Q: The target is a ferrous iron transporter FeoA-like domain-containing protein from Bacillota: MKTLEQLNIGDKMIVKNLSKESTVRRRLLDMGITPGVSLEVTGKAPFGDPIEILVRGYKLSLRKNEAESVMGE

The starting design is a 77-residue minibinder: QSFEEYENKKYLDKKLKKLIKEYKKIGKIEGLSKKDLFDVPYKNFKYMIYRQFRKKPSLKEKEKIYKYAKKFIKKNL

How does it sit?

A: All structures and outcomes here come from computation rather than experiment. The binder's second helix lies against target R25, L29, T34, P35 and R56. Its third crosses target R26 and L29 to M31, on a helix, and reaches Y58 to L60, on a strand. Each variant is built on the incumbent, the best design so far.

Q: Take E to N at position 30 and Y to M at 47. Binder E30 pairs with target R25 and touches L29 and P35; Y47 rests on target D30, M31 and L60. How does predicted binding compare?

A: It falls short of the start. N30 keeps a backbone hydrogen bond with R25 but loses the salt bridge, L29 and P35, while M47 meets M31 and Y58. Giving up charge without adding nonpolar surface at 30 may be the cost.

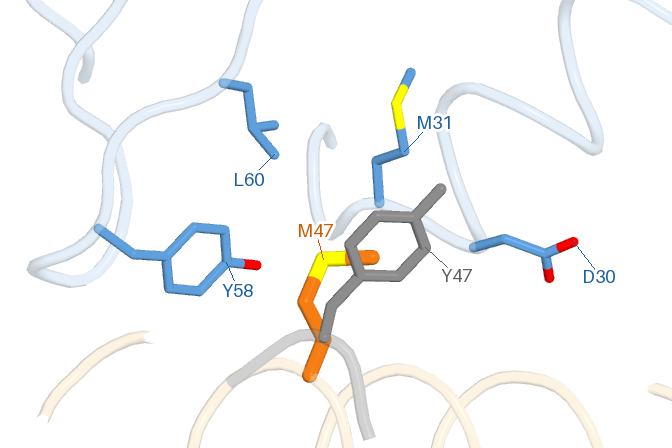
Y to M at 47 near target D30, M31, Y58 and L60, with the old side chain gray, the new orange and the target blue. Dashes in these pictures mark polar contacts in a single prediction; the text goes by what most predictions agree on, which may be fewer bonds.

Q: What about E to L at 30, D to N at 39 and Q to R at 52? E30 pairs with target R25, D39 grazes R26, and Q52 grazes R56 to Y58. Does the modelled binder attach better?

A: No, far less well, with no reliable placement. Each mutation adds net positive charge, which may suit this arginine-rich surface poorly.

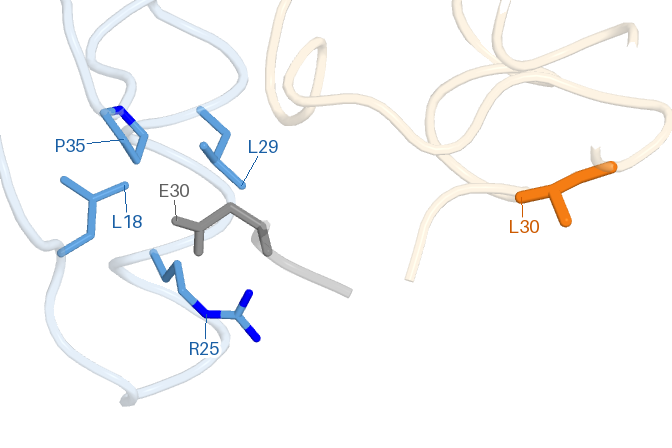
E to L at 30, overlaid on the earlier pose, with target L18, R25, L29 and P35.

Q: E to S at 22, I to F at 29 and Q to L at 52: keep or toss? E22 pairs with target R56, while I29 skims P35 and Q52 skims R56 to Y58.

A: Toss; predicted binding worsens sharply and the pose is uncertain. Serine cannot form the salt bridge, which is one possible cause.

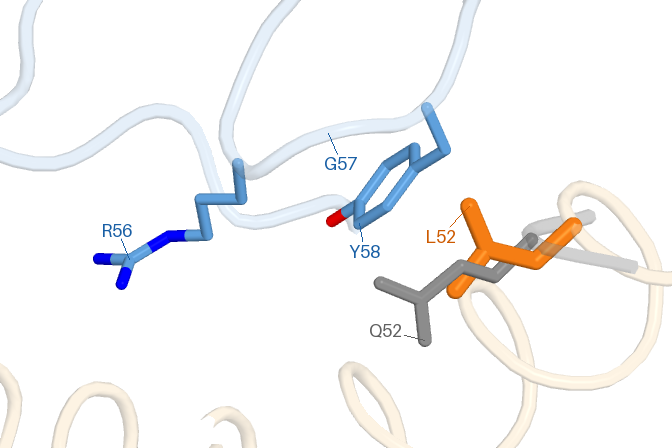
Q to L at 52 beside target R56, G57 and Y58.

Q: Consider E to F at 30, K to N at 43 and Y to L at 47. E30 pairs with target R25, K43 pairs with D30 but lies near R26, and Y47 touches D30, M31 and L60. Is the modelled association less stable?

A: No, more stable, making this the incumbent. F30 spreads over target L18, R25, L29 and P35, N43 hydrogen-bonds to D30, and L47 meets M31 and Y58. Covering a largely nonpolar patch and removing a positive charge near R26 could both help, though neither is isolated.

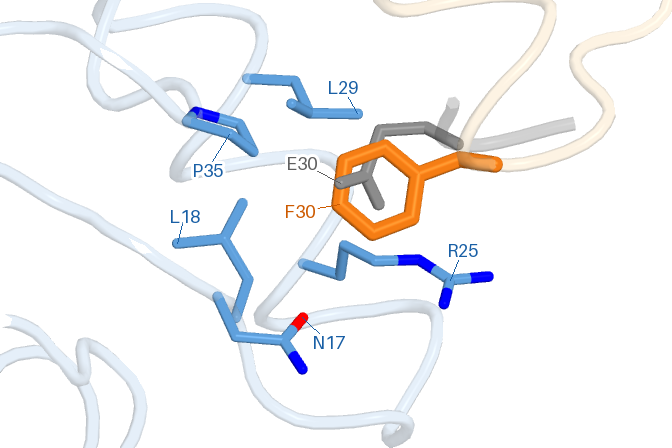
E to F at 30 among target L18, R25, L29 and P35.

Q: Do V to I at 40 and R to D at 51 improve predicted affinity? V40 sits against target R26 and L29, and R51 against Y58.

A: No, it drops steeply. I40 additionally reaches target D30, binder N44 loses its bond to that residue's backbone, and D51 hardly reaches Y58. Crowding at 40 or lost cover on the ring could be responsible.

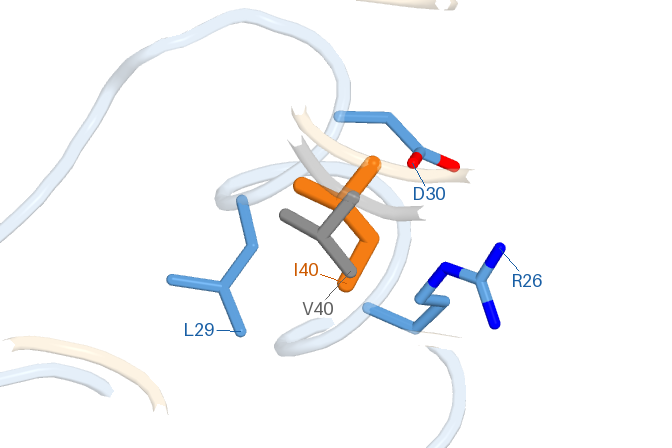
V to I at 40 with target R26, L29 and D30.

Q: Try R to M at 51 and Q to L at 52. R51 lies on target Y58, which Q52 only brushes. Does predicted binding match, exceed or trail the incumbent's?

A: It exceeds it, and both mutations carry forward. M51 and L52 both contact Y58, suggesting that its ring favors nonpolar neighbors. L52 also appeared in an earlier losing variant, so the accompanying mutations matter.

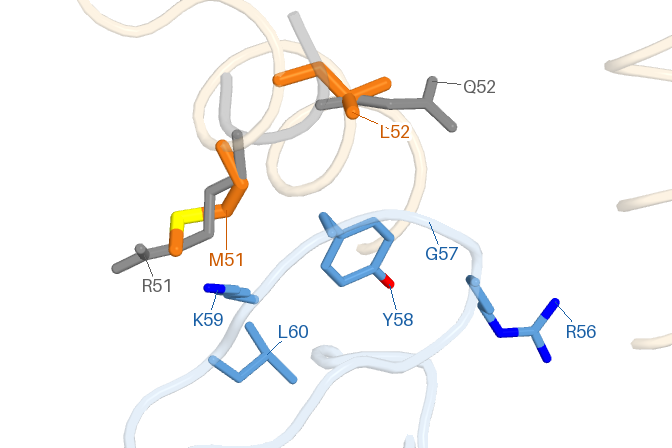
R to M at 51 and Q to L at 52 by target R56 to L60.

Q: Now E to K at 22, Y to F at 23 and F to N at 30. E22 pairs with target R56, Y23 hydrogen-bonds to the L29 backbone, and F30 covers the patch around P35. Is attachment predicted to improve?

A: No, it is much poorer, and no dependable pose emerges. Lysine would repel R56, F23 lacks the bonding hydroxyl, and N30 offers little nonpolar cover. Any of these might suffice.

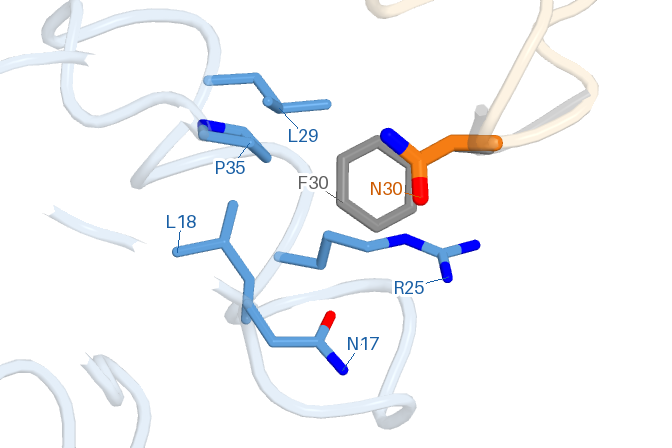
F to N at 30, overlaid on the earlier pose, with target L18, R25, L29 and P35.

Q: Keep or toss I to L at 26 with D to H at 36? I26 touches target T34 and P35, and D36 forms a salt bridge with R26.

A: Toss; computed binding is far worse. L26 keeps the same partners, while H36 trades the salt bridge for a hydrogen bond and packing. Binder N43 and N44 lose their bonds to target D30 and Y58, so disruption along the third helix may explain it.

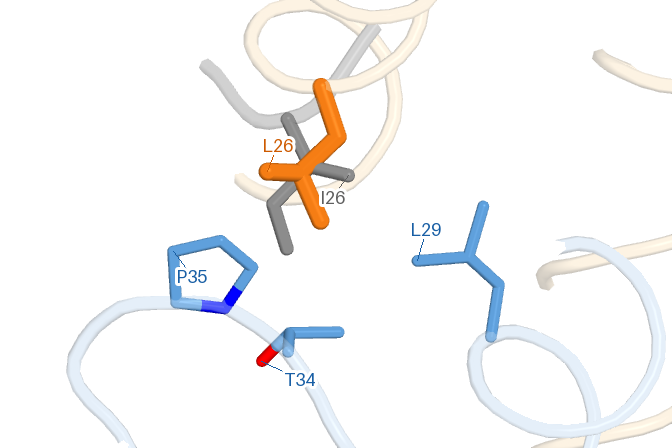
I to L at 26 near target L29, T34 and P35.

Q: Do N to D at 43, M to A at 48 and R to Y at 54 destabilize the predicted complex? N43 bonds to target D30, M48 touches Y58, and R54 has no lasting partner.

A: Yes, greatly, leaving the placement unresolved. D43 would probably repel target D30, and alanine would cover less of Y58.

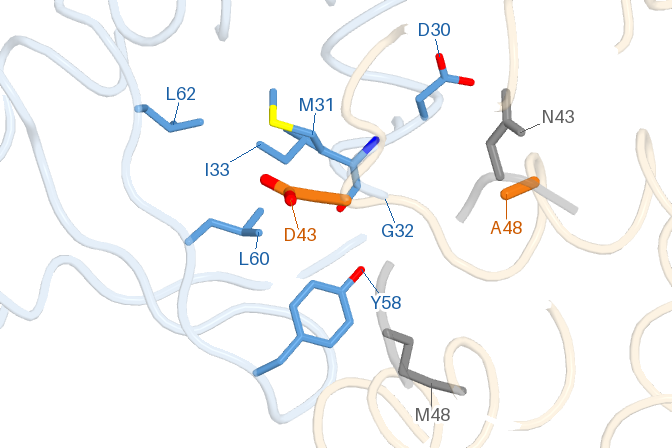
N to D at 43 and M to A at 48, overlaid on the earlier pose, near target D30, M31, Y58 and L60.

Q: Is affinity expected to rise with I to T at 26 and F to V at 30? Both original residues touch target P35, with I26 also on T34 and F30 on L18, R25 and L29.

A: No, it falls a long way, without a trustworthy pose. Valine probably cannot span the ring's patch, and both replacements branch near the backbone and favor helices only weakly.

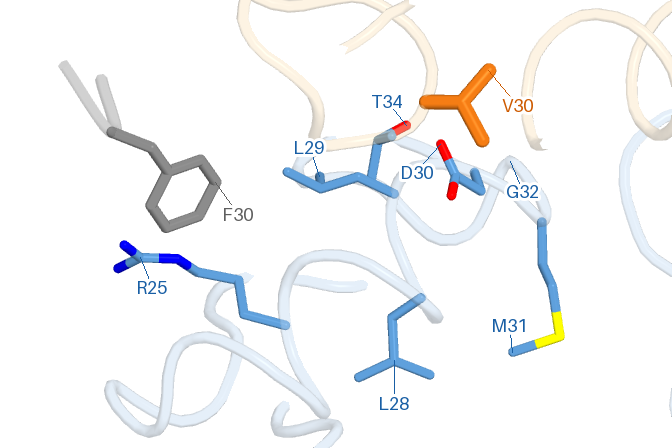
F to V at 30, overlaid on the earlier pose, near target R25, L29 and T34.

Q: Where does predicted binding stand after I to L at 26, D to N at 36 and N to D at 43? The originals contact target T34 and P35, R26, and D30, respectively.

A: Far short of the incumbent, with no settled placement. The likely liabilities are losing the charge pair with R26 and again setting an acid against D30.

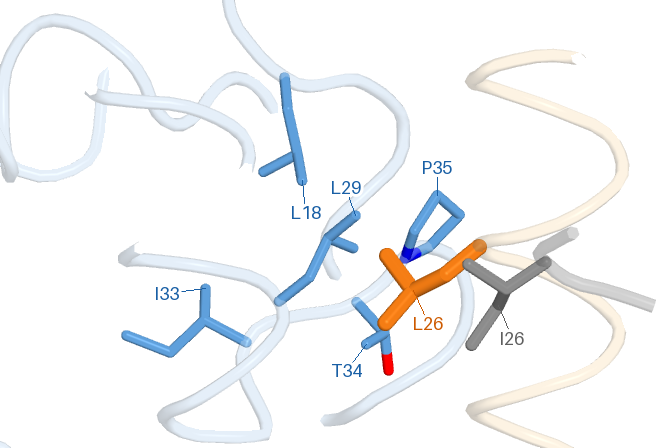
I to L at 26, overlaid on the earlier pose, with target L29, T34 and P35.

Q: Take D to E at 36, V to T at 40 and N to F at 44. D36 pairs with target R26, V40 touches R26 and L29, and N44 bonds to Y58 and the D30 and M31 backbone. Does the modelled binder hold on better?

A: No, far less well, and its position is unclear. Phenylalanine cannot make those hydrogen bonds and may be too bulky, while threonine brings a hydroxyl to a partly nonpolar contact.

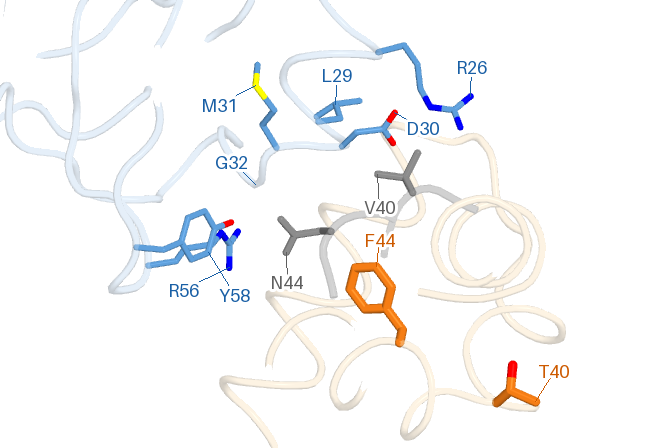
N to F at 44 and V to T at 40, overlaid on the earlier pose, near target R26, L29, D30, M31 and Y58.

Q: I to R at 26, N to D at 43 and R to S at 54: keep or toss? I26 touches target T34 and P35, N43 bonds to D30, and R54 makes no stable contact.

A: Toss; predicted binding collapses, with no credible pose. Arginine may fit poorly against T34 and P35. Every variant with D43 fares badly, consistent with repulsion, though that mutation never appears alone.

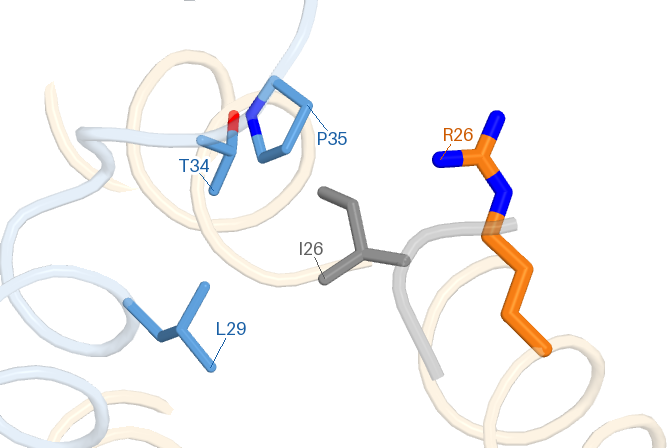
I to R at 26, overlaid on the earlier pose, with target L29, T34 and P35.

Q: Consider E to D at 22, I to A at 26 and P to L at 41. E22 pairs with target R56, I26 touches T34 and P35, and P41 has no regular partner. Is the computed association weaker?

A: No, it is more stable, giving a new incumbent. D22 keeps the salt bridge, A26 makes only glancing contact, and L41 stays off the target. Binder Y23, I29 and N44 gain packing against target L29, P35 and G32, respectively, though F30 loses L29. Alanine may let the helix settle closer, and replacing proline may steady the third helix.

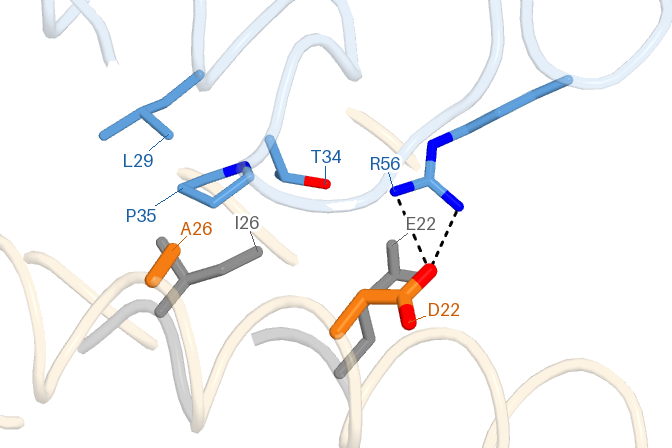
I to A at 26 and E to D at 22 with target L29, T34, P35 and R56.

Q: Do D to Q at 22 and N to L at 44 raise predicted affinity? D22 pairs with target R56; N44 touches G32 and bonds to D30, M31 and Y58.

A: No, it drops. Q22 makes only a hydrogen bond to R56, L44 keeps just the G32 contact, and binder N43 loses its bond to D30. The weakened polar network is the likely cause.

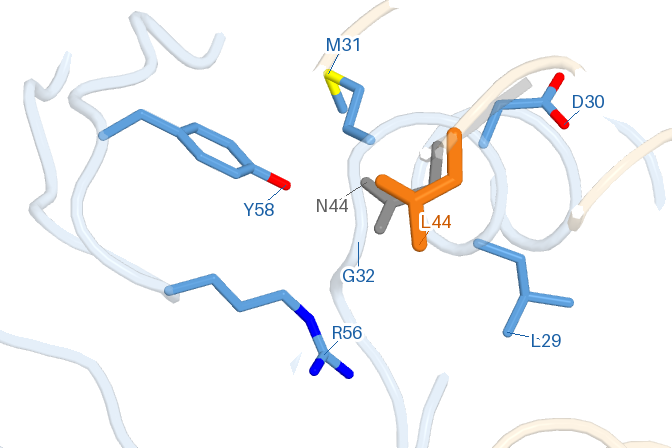
N to L at 44 among target D30, M31, G32 and Y58.

Q: How does predicted binding compare after Y to W at 23, L to A at 32 and L to D at 52? Y23 bonds to the target L29 backbone and touches T34; L32 skims L29, and L52 now only skims G57 and Y58.

A: It falls far short, and the binder finds no convincing position. Tryptophan is larger and lacks tyrosine's hydroxyl, while D52 puts charge near Y58; either could contribute.

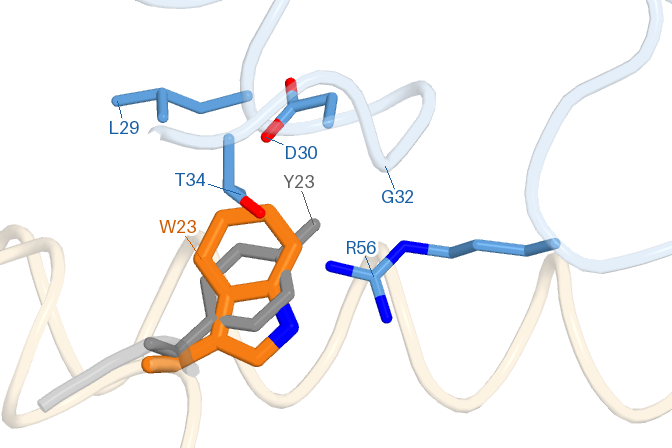
Y to W at 23 near target L29, G32 and T34.

Q: Now Y to N at 23, L to F at 47 and M to W at 48. Y23 engages target L29 and T34, L47 touches M31, and M48 touches Y58. Is modelled attachment better?

A: No, much worse. F47 reaches M31, Y58 and L60, and W48 engages R56 and Y58. However, N23 scarcely meets T34, the D22 salt bridge disappears, and N43 and N44 lose their bonds to target D30. The added aromatic contacts apparently cannot compensate.

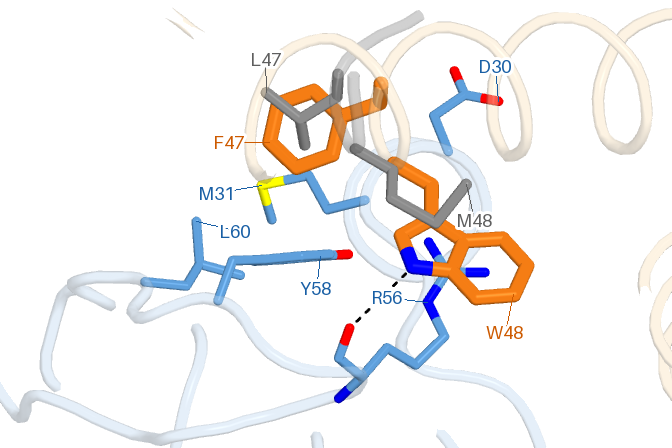
L to F at 47 and M to W at 48 with target M31, R56, Y58 and L60.

Q: Keep or toss I to Y at 29, D to Q at 36 and V to N at 40? I29 touches target P35, D36 now only grazes R26, and V40 rests on R26 and L29.

A: Toss; predicted binding worsens greatly. Y29 adds target N17 and N40 bonds to D30, but positions 36 and 40 both lose R26, and binder K18 approaches the like-charged R56. Those changes may outweigh the gains.

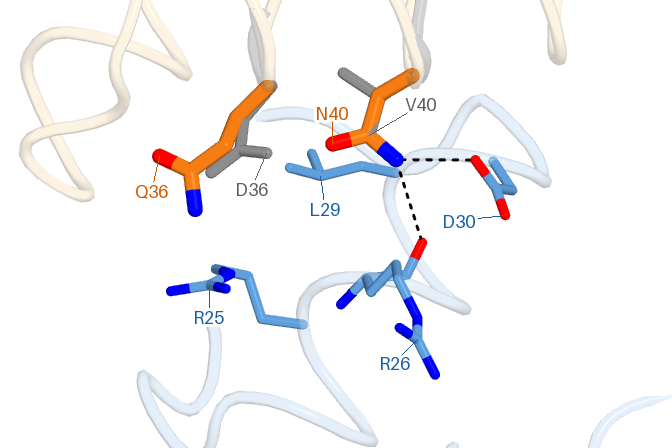
V to N at 40 and D to Q at 36 near target R25, R26, L29 and D30.

Q: Which design is best overall?

A: The one carrying D22, A26, F30, L41, N43, L47, M51 and L52. It has a confidently modelled interface and is predicted to bind far better than the start: QSFEEYENKKYLDKKLKKLIKDYKKAGKIFGLSKKDLFDVLYNNFKLMIYMLFRKKPSLKEKEKIYKYAKKFIKKNL

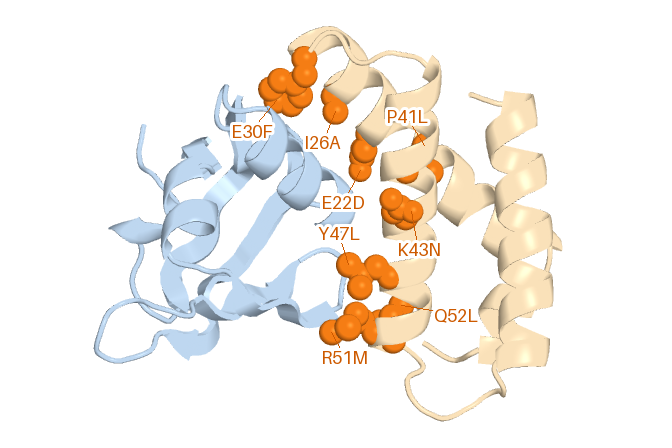
The final complex, with the target pale blue, the binder pale orange and the changed side chains as orange spheres.

Q: What does this target want from a binder?

A: The predictions favor nonpolar cover around a few precise polar contacts. That means phenylalanine at binder position 30 over target L18, R25 and P35, isoleucine at 29 on P35, valine at 40 against R26 and L29, leucine at 47 on M31, and methionines at 48 and 51 on Y58. The polar anchors are an acid at 22 for R56, tyrosine at 23 for the L29 backbone, and asparagines at 43 for D30 and at 44 for Y58 and the D30 and M31 backbone. Alanine at 26, aspartate at 36, and leucines at 41 and 52 accompany them.

The predictions disfavor acids facing target D30 or Y58, positive charges near its arginines, smaller residues at 30, and replacing Y23, V40 or N44. Because mutations always come in groups, each single preference remains an inference.